# Designing a minibinder for a bacterial SnoaL-like protein

The surface this binder covers combines a helical patch with aromatic side chains, a stretch of strand and several polar loops. It belongs to a bacterial SnoaL-like domain-containing protein. All structures and outcomes here are predictions from a structural model, and none has been measured.

Target sequence: MKKLLLATTALFTTLSAMASTTPEQNKQNALEFYEMAFNQHKVKEATAKYIGAEYLQHNPSVKDGGQAFIEAFEPFLKTHPKSKAEIKRVVAEGDLVMLHVHSTIDENDRGEAVVDIFRFDDNGKIVEHWDVIQAIPEKTESGRSMF

Starting binder, 69 residues: DPEVDRVIREVRALLAELYRKMEATPDVIEKQRLARHLALITQYFQAAAANGDLEDLKIAKREARQVLQ

Predicted structure:
Amino acid sequence: MKKLLLATTALFTTLSAMASTTPEQNKQNALEFYEMAFNQHKVKEATAKYIGAEYLQHNPSVKDGGQAFIEAFEPFLKTHPKSKAEIKRVVAEGDLVMLHVHSTIDENDRGEAVVDIFRFDDNGKIVEHWDVIQAIPEKTESGRSMF
Amino acid sequence: DPEVDRVIREVRALLAELYRKMEATPDVIEKQRLARHLALITQYFQAAAANGDLEDLKIAKREARQVLQ
């Protein structure tokens, strides 16, 4: 109720500022970020909404920060306007969310298996990223797909 | 086997072309994607060539062509 906001404005705002996001909320934010950036190709908008002021990057090809993320991925997504990311699995533990993703550049691409790991701050912003990426072969020794 | 030898030469030519494409690509994300695919195909090709495995050599050839498109 909005009247709670007047009498308890400091309490409501204080409770919001004191409460950390839950693993489930972080999972949802990671999914929304991923969809916006890699399926809708709205890299700047996704960065503005979900990436924190600090963004510690562990991918060896990309520098720290949301601006560096934009500069790395905007050219790639322009070159590959049909690029898609299909999320196969998502798990959250503590302040970490892990995504298992099938990434393709178009409908003819067998693609890559990606694991992305995001760390969240108490406000539900992404502040750290790791990934592992493996090219998908035509066949596997087990006969099972990589997913 | 002359067919095995021919396909080995064809795959080597395709891998050299893929390497050149990767080296010429300025986009850091695309270059690294090409590098991962080149590494996978090269490893698979080397095993197939060592075994004289024609069907696996044909797979390596098809994979290299796909990435070059």
């Amino acid at each position: 109720m909005k009247k709670l906001l007047l009498a308890t404005t400091a309490l409501f705002t204080t409770l919001s500022a004191m409460a950390s996001t839950t693993p489930e909320q972080n999972k949802q934010n990671a999914l929304e970020f991923y969809e916006m950036a890699f399926n809708q190709h709205k890299v700047k908008e996704a960065t503005a909404k979900y990436i924190g002021a600090e963004y510690l990057q562990h991918n060896p090809s990309v520098k720290d920060g949301g601006q560096a993320f934009i500069e790395a991925f905007e050219p790639f997504l322009k070159t590959h306007p049909k690029s898609k990311a299909e999320i196969k699995r998502v798990v959250a533990e503590g302040d970490l969310v892990m995504l298992h993703v099938h990434s393709t550049i178009d409908e003819n691409d067998r693609g890559e298996a990606v694991v992305d790991i995001f760390r969240f701050d108490d406000n539900g912003k992404i502040v750290e990223h790791w990934d592992v990426i493996q090219a998908i072969p035509e066949k596997t020794e087990s006969g099972r797909s990589m997913f | 086997d002359p067919e095995v030898d021919r396909v080995i030469r064809e795959v080597r030519a395709l891998l050299a072309e893929l390497y050149r494409k990767m080296e010429a690509t300025p986009d850091v994300i695309e270059k690294q994607r090409l590098a991962r695919h080149l590494a996978l195909i090269t490893q698979y090709f080397q095993a197939a060539a060592a075994n004289g495995d024609l069907e696996d050599l044909k797979i390596a050839k098809r994979e290299a062509r796909q990435v070059l498109q």

Each trial mutates the binder and is compared with the parent sequence, the best design up to that point.

## Isoleucine 29 to lysine, arginine 62 to valine

Q: Is this a neutral change for predicted binding?

A: No, it is strongly detrimental. In the parent, Ile29 on the binder's second helix nestles against target Ala72, Phe73 and Phe76, while Arg62 on its third helix forms a salt bridge with target Glu138. The variant cannot be placed reliably. Putting a charge in a greasy patch and deleting an ion pair could both contribute.

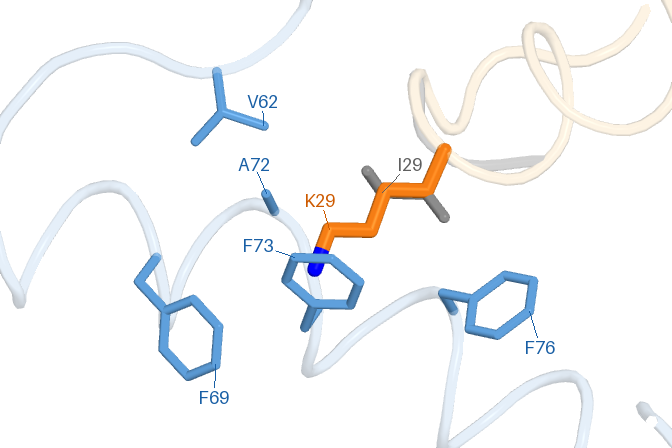
Isoleucine 29 to lysine, overlaid on the parent's pose near target Ala72, Phe73 and Phe76, with the old side chain gray, the new one orange and target residues blue. The close-ups each come from a single predicted structure, whose polar contacts are dashed; the text follows the consensus of the predictions, so the two can differ.

## Aspartate 27 to leucine, histidine 37 to asparagine

Q: Do these mutations improve predicted recognition of the target?

A: No, recognition is essentially unaffected. In the loop before the second helix, Leu27 trades aspartate's hydrogen bond to the target Phe76 backbone for packing against Pro75 and Phe76. Asn37 only grazes target Glu112 and Ala135, where histidine rested. New packing may offset the losses, but the parent stays.

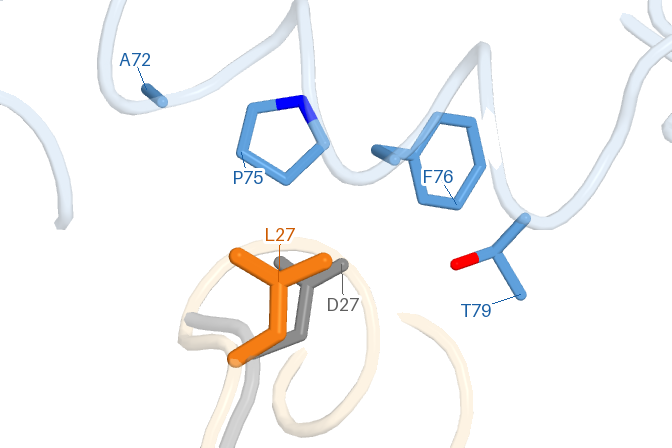
Aspartate 27 to leucine, beside target Pro75 and Phe76.

## Arginine 36 to methionine, histidine 37 to asparagine

Q: Is the predicted effect on affinity enhancing, neutral or detrimental?

A: Severely detrimental. Arg36, on the second helix, pairs with target Glu112 and lies against Ile133. The variant has no dependable binding position. Asn37 was tolerated in the previous trial, so suspicion falls on methionine, or on losing two neighboring contacts with Glu112 together.

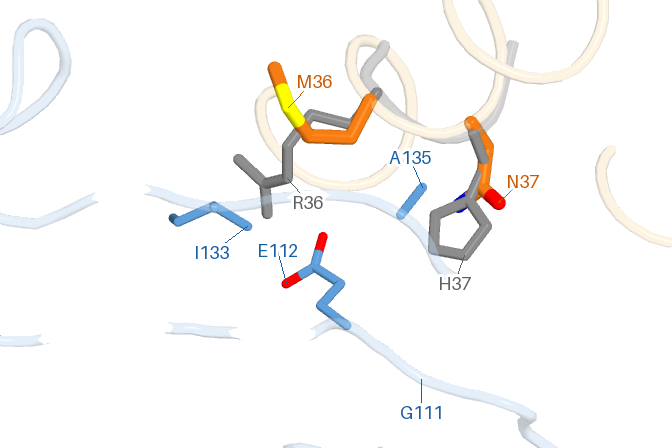
Arginine 36 to methionine and histidine 37 to asparagine, near target Glu112, Ile133 and Ala135.

## Valine 28 to glutamine, arginine 33 to tyrosine

Q: Quick check on the prediction: gain, loss or wash?

A: A large loss. Gln28 touches target Ser61, as valine did. Tyr33 keeps arginine's contact with target Ile105 but leaves Phe76 for Glu112, and binder Asp27 loses its hydrogen bond to the Phe76 backbone. A looser grip on that aromatic residue may be the cost.

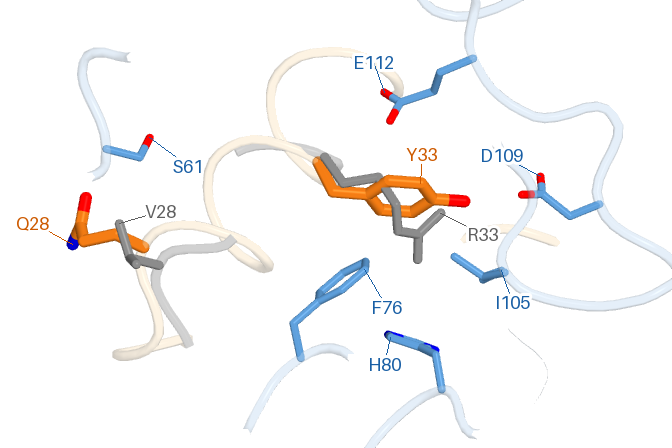
Valine 28 to glutamine and arginine 33 to tyrosine, with target Ser61, Phe76, Ile105 and Glu112.

## Glutamine 32 to lysine, arginine 62 to serine

Q: Does this pair rate as positive, negative or null for predicted affinity?

A: Negative, most likely. Either side chain at binder position 32 merely brushes target Ser61, but Ser62 cannot replace the salt bridge to target Glu138. Binder Asp27 also lets go of target Phe76. A new bridge from binder Arg33 to target Asp109 apparently does not compensate.

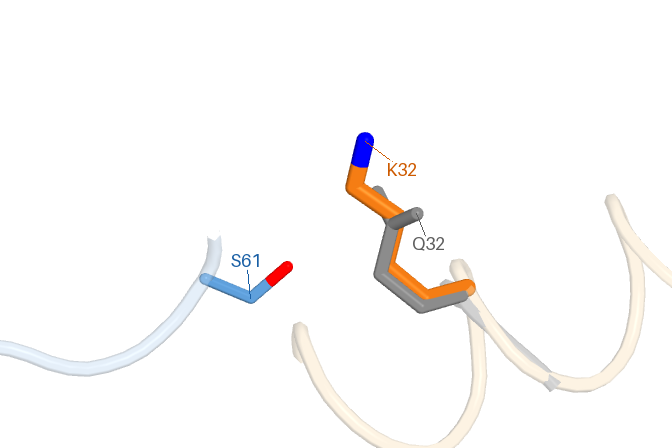
Glutamine 32 to lysine, beside target Ser61.

## Isoleucine 29 to leucine, arginine 33 to tyrosine

Q: Is binding expected to stay the same?

A: No, it is predicted to weaken. Leu29 keeps all of isoleucine's hydrophobic partners. Tyr33 hydrogen-bonds to target Asp109 but again abandons Phe76, as does binder Asp27. Both trials with Tyr33 lose ground, suggesting that arginine's long, flexible chain fits better between target Phe76 and Ile105.

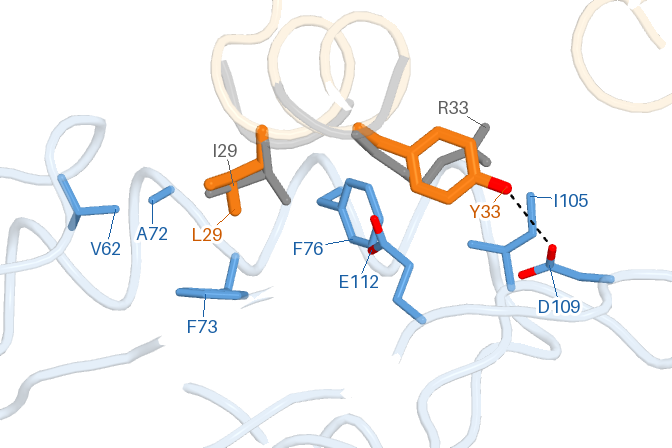
Isoleucine 29 to leucine and arginine 33 to tyrosine, with target Phe73, Phe76, Ile105 and Asp109.

## Isoleucine 29 to leucine, glutamate 30 to aspartate

Q: Does the modelled binder recognize the target better?

A: No, recognition is about the same, and the parent stays. Leu29 again covers the aromatic patch. Asp30 preserves glutamate's hydrogen bond to target His80 and adds contact with Phe76. Binder Asp27 detaches from Phe76 here too, so that loss alone probably does not explain the earlier setbacks.

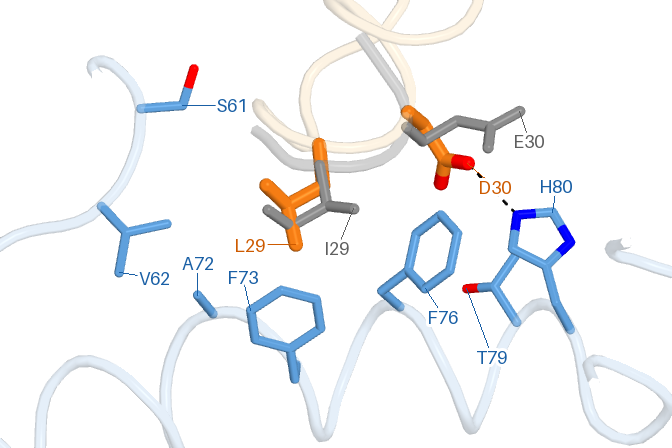
Isoleucine 29 to leucine and glutamate 30 to aspartate, near target Phe73, Phe76 and His80.

## Arginine 36 to tyrosine, tyrosine 44 to aspartate

Q: How should the computed effect on affinity be classified?

A: Detrimental. Tyr36 still lies against target Ile133 but cannot form the salt bridge to Glu112. Farther along the second helix, Asp44 gives up tyrosine's packing on target Lys139 and scarcely reaches Pro137. Binder Gln32 gains hydrogen bonds to target Asn59 and Ser61, while binder Gln66 loses its bond to the Asn108 backbone. Either mutation could be responsible.

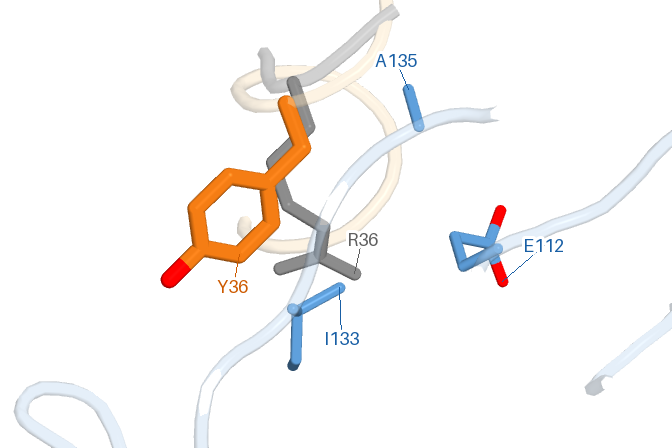
Arginine 36 to tyrosine, beside target Glu112, Ile133 and Ala135.

## Isoleucine 29 to glutamate, arginine 62 to tyrosine

Q: Is the forecast a gain, a loss or a wash?

A: A heavy loss, with no credible pose. Glutamate brings a charge to target Phe73 and Phe76, and tyrosine cannot replace arginine's ion pair with target Glu138. Both charges have now fared badly at binder position 29, though each time Arg62 was removed too.

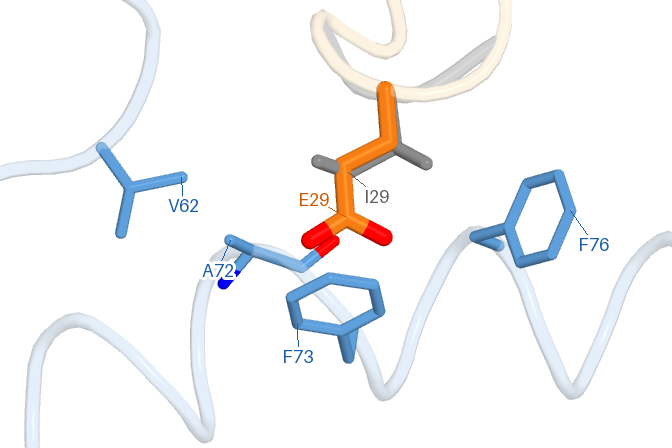
Isoleucine 29 to glutamate, overlaid on the parent's pose near target Ala72, Phe73 and Phe76.

## Arginine 36 to serine, aspartate 56 to serine

Q: For predicted affinity, is this positive, negative or null?

A: Probably negative. Ser36 hydrogen-bonds to target Glu112 but no longer covers Ile133. On the third helix, Ser56 loses aspartate's salt bridge to target Lys139 and finds no lasting partner. The short serines seem to surrender both hydrophobic contact and charge pairing.

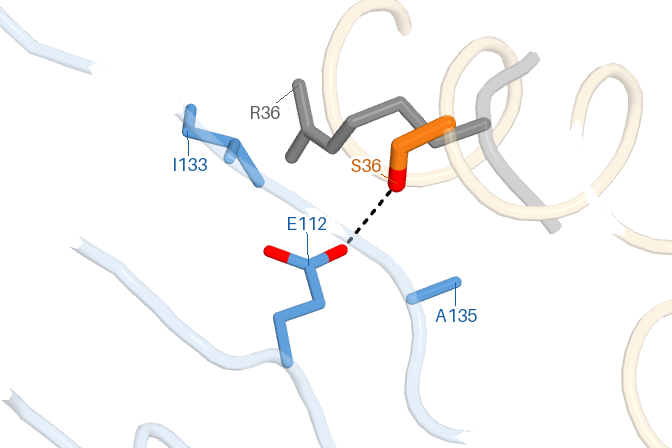
Arginine 36 to serine, near target Glu112 and Ile133.

## Arginine 12 to glutamate, arginine 36 to valine

Q: Are these mutations neutral as far as modelled binding goes?

A: No, they are beneficial, and this variant becomes the parent sequence. Position 12, on the binder's first helix, has no lasting target contact before or after. Val36 drops the salt bridge to target Glu112 but keeps the packing on Ile133. Binder Val28 moves from target Ser61 to Ala72, and binder Gln32 hydrogen-bonds to target Asn59 and Ser61.

A compact hydrophobic side chain may seat the helix better. However, the same new contacts appeared with Tyr36, so they cannot be the whole explanation, and Glu12 may contribute indirectly.

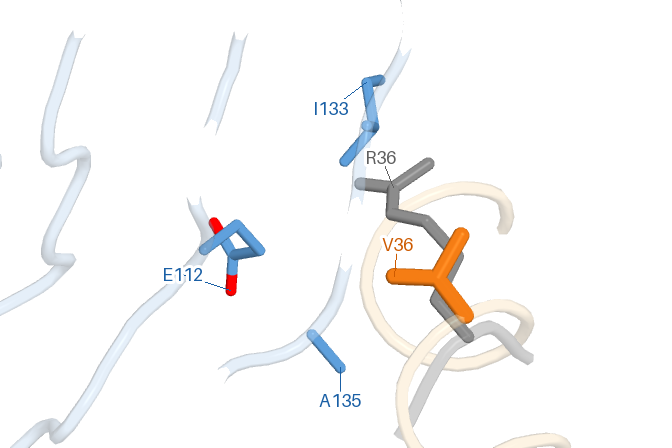
Arginine 36 to valine, beside target Glu112, Ile133 and Ala135.

## Arginine 33 to serine, glutamate 63 to arginine

Q: Is this pair predicted to improve recognition?

A: No, recognition worsens sharply, and the binder's placement becomes uncertain. In the new parent, Arg33 spans target Phe76, Ile105 and Glu112, a reach serine lacks. Binder Glu63 hydrogen-bonds to the backbone of target Glu138 despite their like charges. Reversing its charge might look attractive, but could sacrifice that bond.

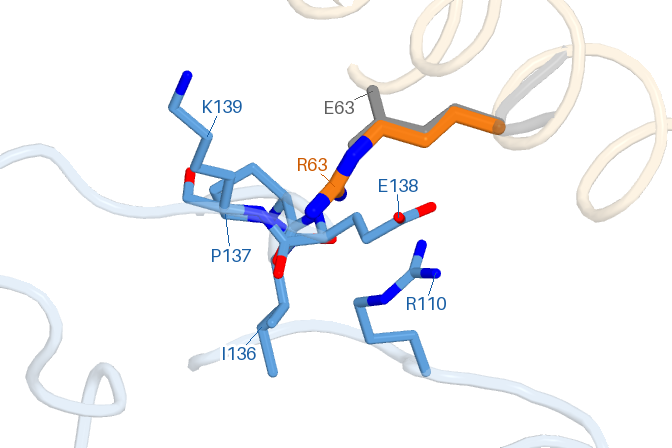
Glutamate 63 to arginine, overlaid on the parent's pose near target Arg110, Glu138 and Lys139.

## Glutamate 30 to histidine, valine 36 to phenylalanine

Q: Enhancing, neutral or detrimental for expected affinity?

A: Strongly detrimental, and no convincing complex emerges. His30 replaces the acid that hydrogen-bonds to target His80, while Phe36 puts a rigid ring where valine meets target Ile133. Crowding is plausible, and would fit the earlier result with tyrosine, but neither mutation is tested alone.

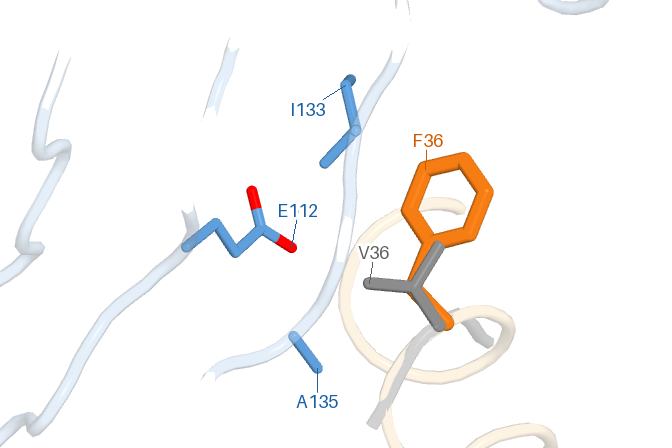
Valine 36 to phenylalanine, near target Glu112, Ile133 and Ala135.

## Leucine 40 to isoleucine, glutamine 66 to methionine

Q: Does the prediction come out as a gain, loss or wash?

A: A large loss. On the second helix, Ile40 keeps leucine's contact with target Ala135 but loses Pro137. Near the binder's end, Met66 cannot reproduce glutamine's hydrogen bonds to target Arg110 and the Asn108 backbone, and hardly meets either. That loop appears to want a polar partner, though isoleucine's branching may also matter.

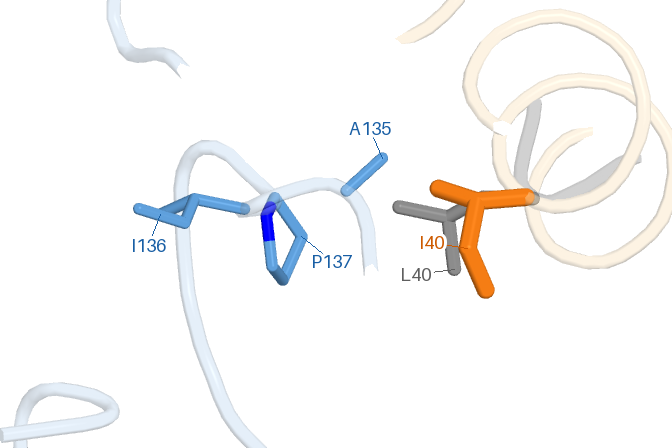
Leucine 40 to isoleucine, beside target Ala135 and Pro137.

## Aspartate 27 to leucine, leucine 40 to alanine

Q: Would the predicted affinity change rate as positive, negative or null?

A: Null, most likely, so the parent stays. Leu27 exchanges aspartate's hold on target Phe76 for Pro75. Ala40 leaves target Pro137 and only skims Ala135, while binder Val36 gains contact with target Gln134 and Ala135. Leu40's packing seems dispensable, which points toward Met66 in the previous trial.

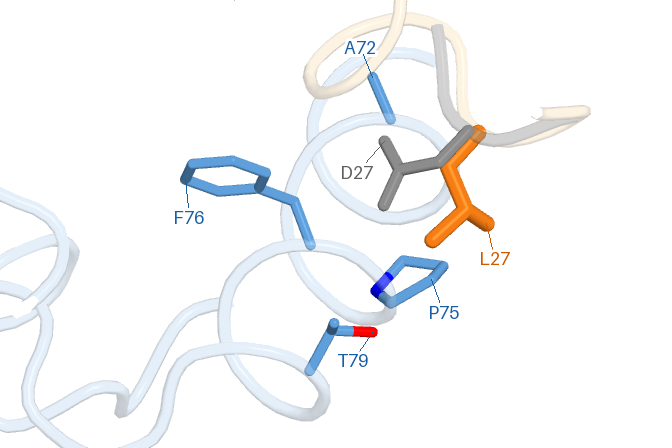
Aspartate 27 to leucine, near target Pro75 and Phe76.

## Histidine 37 to alanine, leucine 40 to tryptophan

Q: Is this change neutral for computed binding?

A: No, it is highly detrimental, leaving no trustworthy pose. Ala37 removes a histidine that, in this parent, hydrogen-bonds to target Glu112 and rests on Ala135. Trp40 adds considerable bulk opposite target Ala135 and Pro137, and may hold the helix away from the surface.

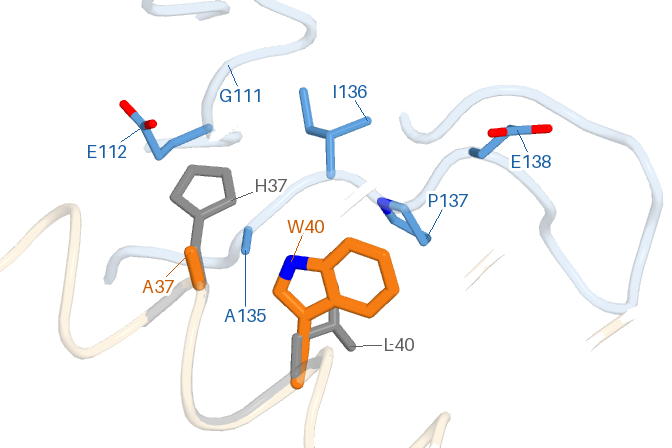
Histidine 37 to alanine and leucine 40 to tryptophan, overlaid on the parent's pose near target Glu112, Ala135 and Pro137.

## Isoleucine 29 to threonine, glutamine 32 to alanine

Q: Does predicted recognition improve with this pair?

A: No, it becomes much worse, and the binder finds no settled position. Threonine is smaller and more polar than the isoleucine facing the target's aromatic patch. Alanine cannot supply Gln32's hydrogen bonds to target Asn59 and Ser61, and probably falls short of Ile133. Two neighboring supports are likely weakened together.

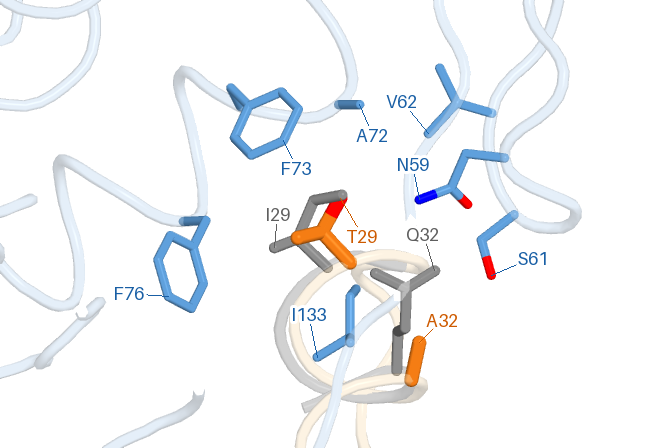
Isoleucine 29 to threonine and glutamine 32 to alanine, overlaid on the parent's pose near target Asn59, Ser61, Phe73 and Phe76.

## Valine 28 to proline, isoleucine 29 to valine

Q: Is the modelled effect on affinity enhancing, neutral or detrimental?

A: Very detrimental. Val29 keeps isoleucine's partners, but Pro28 leaves target Ala72 and only brushes Ser61. The binder shifts, breaking the hydrogen bonds from its Asp27 to the target Phe76 backbone and from its Glu30 to target His80. Proline may distort the start of the helix, or the shorter valine may make it settle differently.

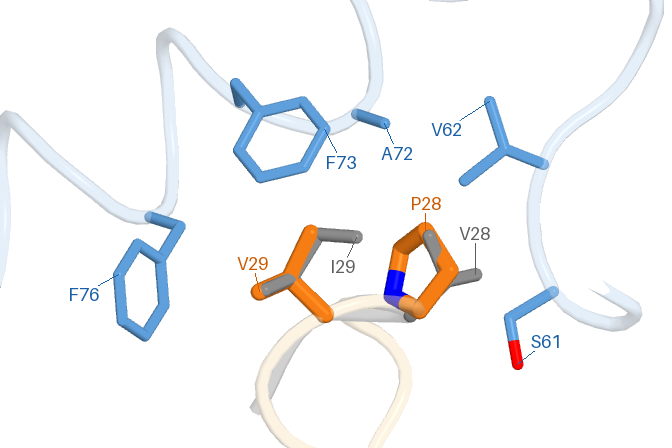
Valine 28 to proline and isoleucine 29 to valine, with target Ser61, Ala72, Phe73 and Phe76.

## Leucine 40 to alanine, tyrosine 44 to arginine

Q: Is the predicted result a gain, loss or wash?

A: A gain, and both mutations are kept. Ala40 again gives up most of leucine's packing. In the parent, Tyr44 hardly reaches target Lys139, whereas Arg44 hydrogen-bonds to its backbone despite the nearby positive charge. The like-charge approach between binder Glu63 and target Glu138 also disappears. Since Ala40 was neutral alongside Leu27, arginine is the likelier contributor, although the two may cooperate.

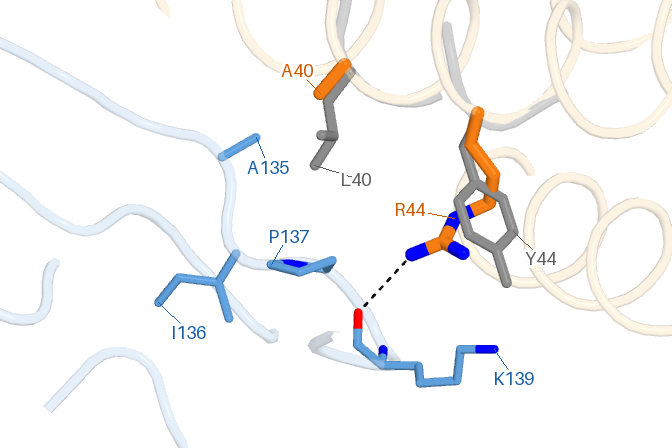
Leucine 40 to alanine and tyrosine 44 to arginine, beside target Ala135, Pro137 and Lys139.

## The resulting design

The best design carries arginine 12 to glutamate, arginine 36 to valine, leucine 40 to alanine and tyrosine 44 to arginine. Its interface is confidently modelled, and it is predicted to bind far better than the starting binder.

Final sequence: DPEVDRVIREVEALLAELYRKMEATPDVIEKQRLAVHLAAITQRFQAAAANGDLEDLKIAKREARQVLQ

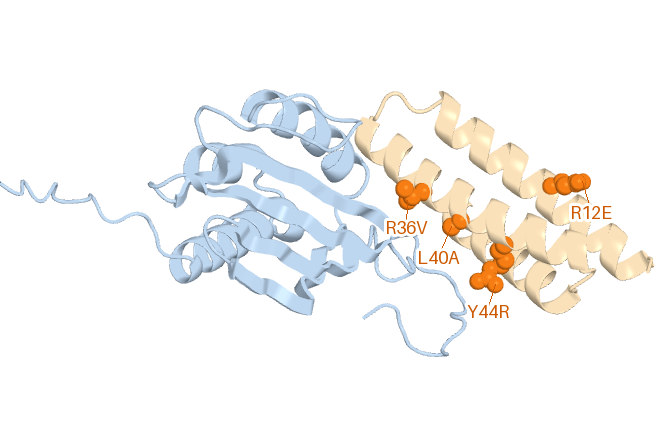
The whole final complex, with the target pale blue, the binder pale orange and side chains that differ from the start as orange spheres.

## What this target wants from a binder

Because mutations came in pairs, these preferences are inferences. At the target's helical patch, the predictions favor isoleucine or leucine at binder position 29 against Ala72, Phe73 and Phe76. They also favor an acid at 30 for target His80, glutamine at 32 for Asn59, and arginine at 33 to span Phe76 and Ile105.

Along the target's strands, they favor compact valine at binder position 36 against Ile133. Position 40 can be as small as alanine, and His37 contacts target Glu112, though asparagine was tolerated once.

At the target's loops, they favor polar partners: binder Arg44 and Glu63 for the backbone of Lys139 and Glu138, Asp56 and Arg62 for salt bridges to those same residues, and Gln66 for Asn108 and Arg110.

The predictions argue against charged or polar residues at binder position 29, proline at 28, aromatic rings at 33, 36 or 40, and removing the third helix's salt bridges and hydrogen bonds.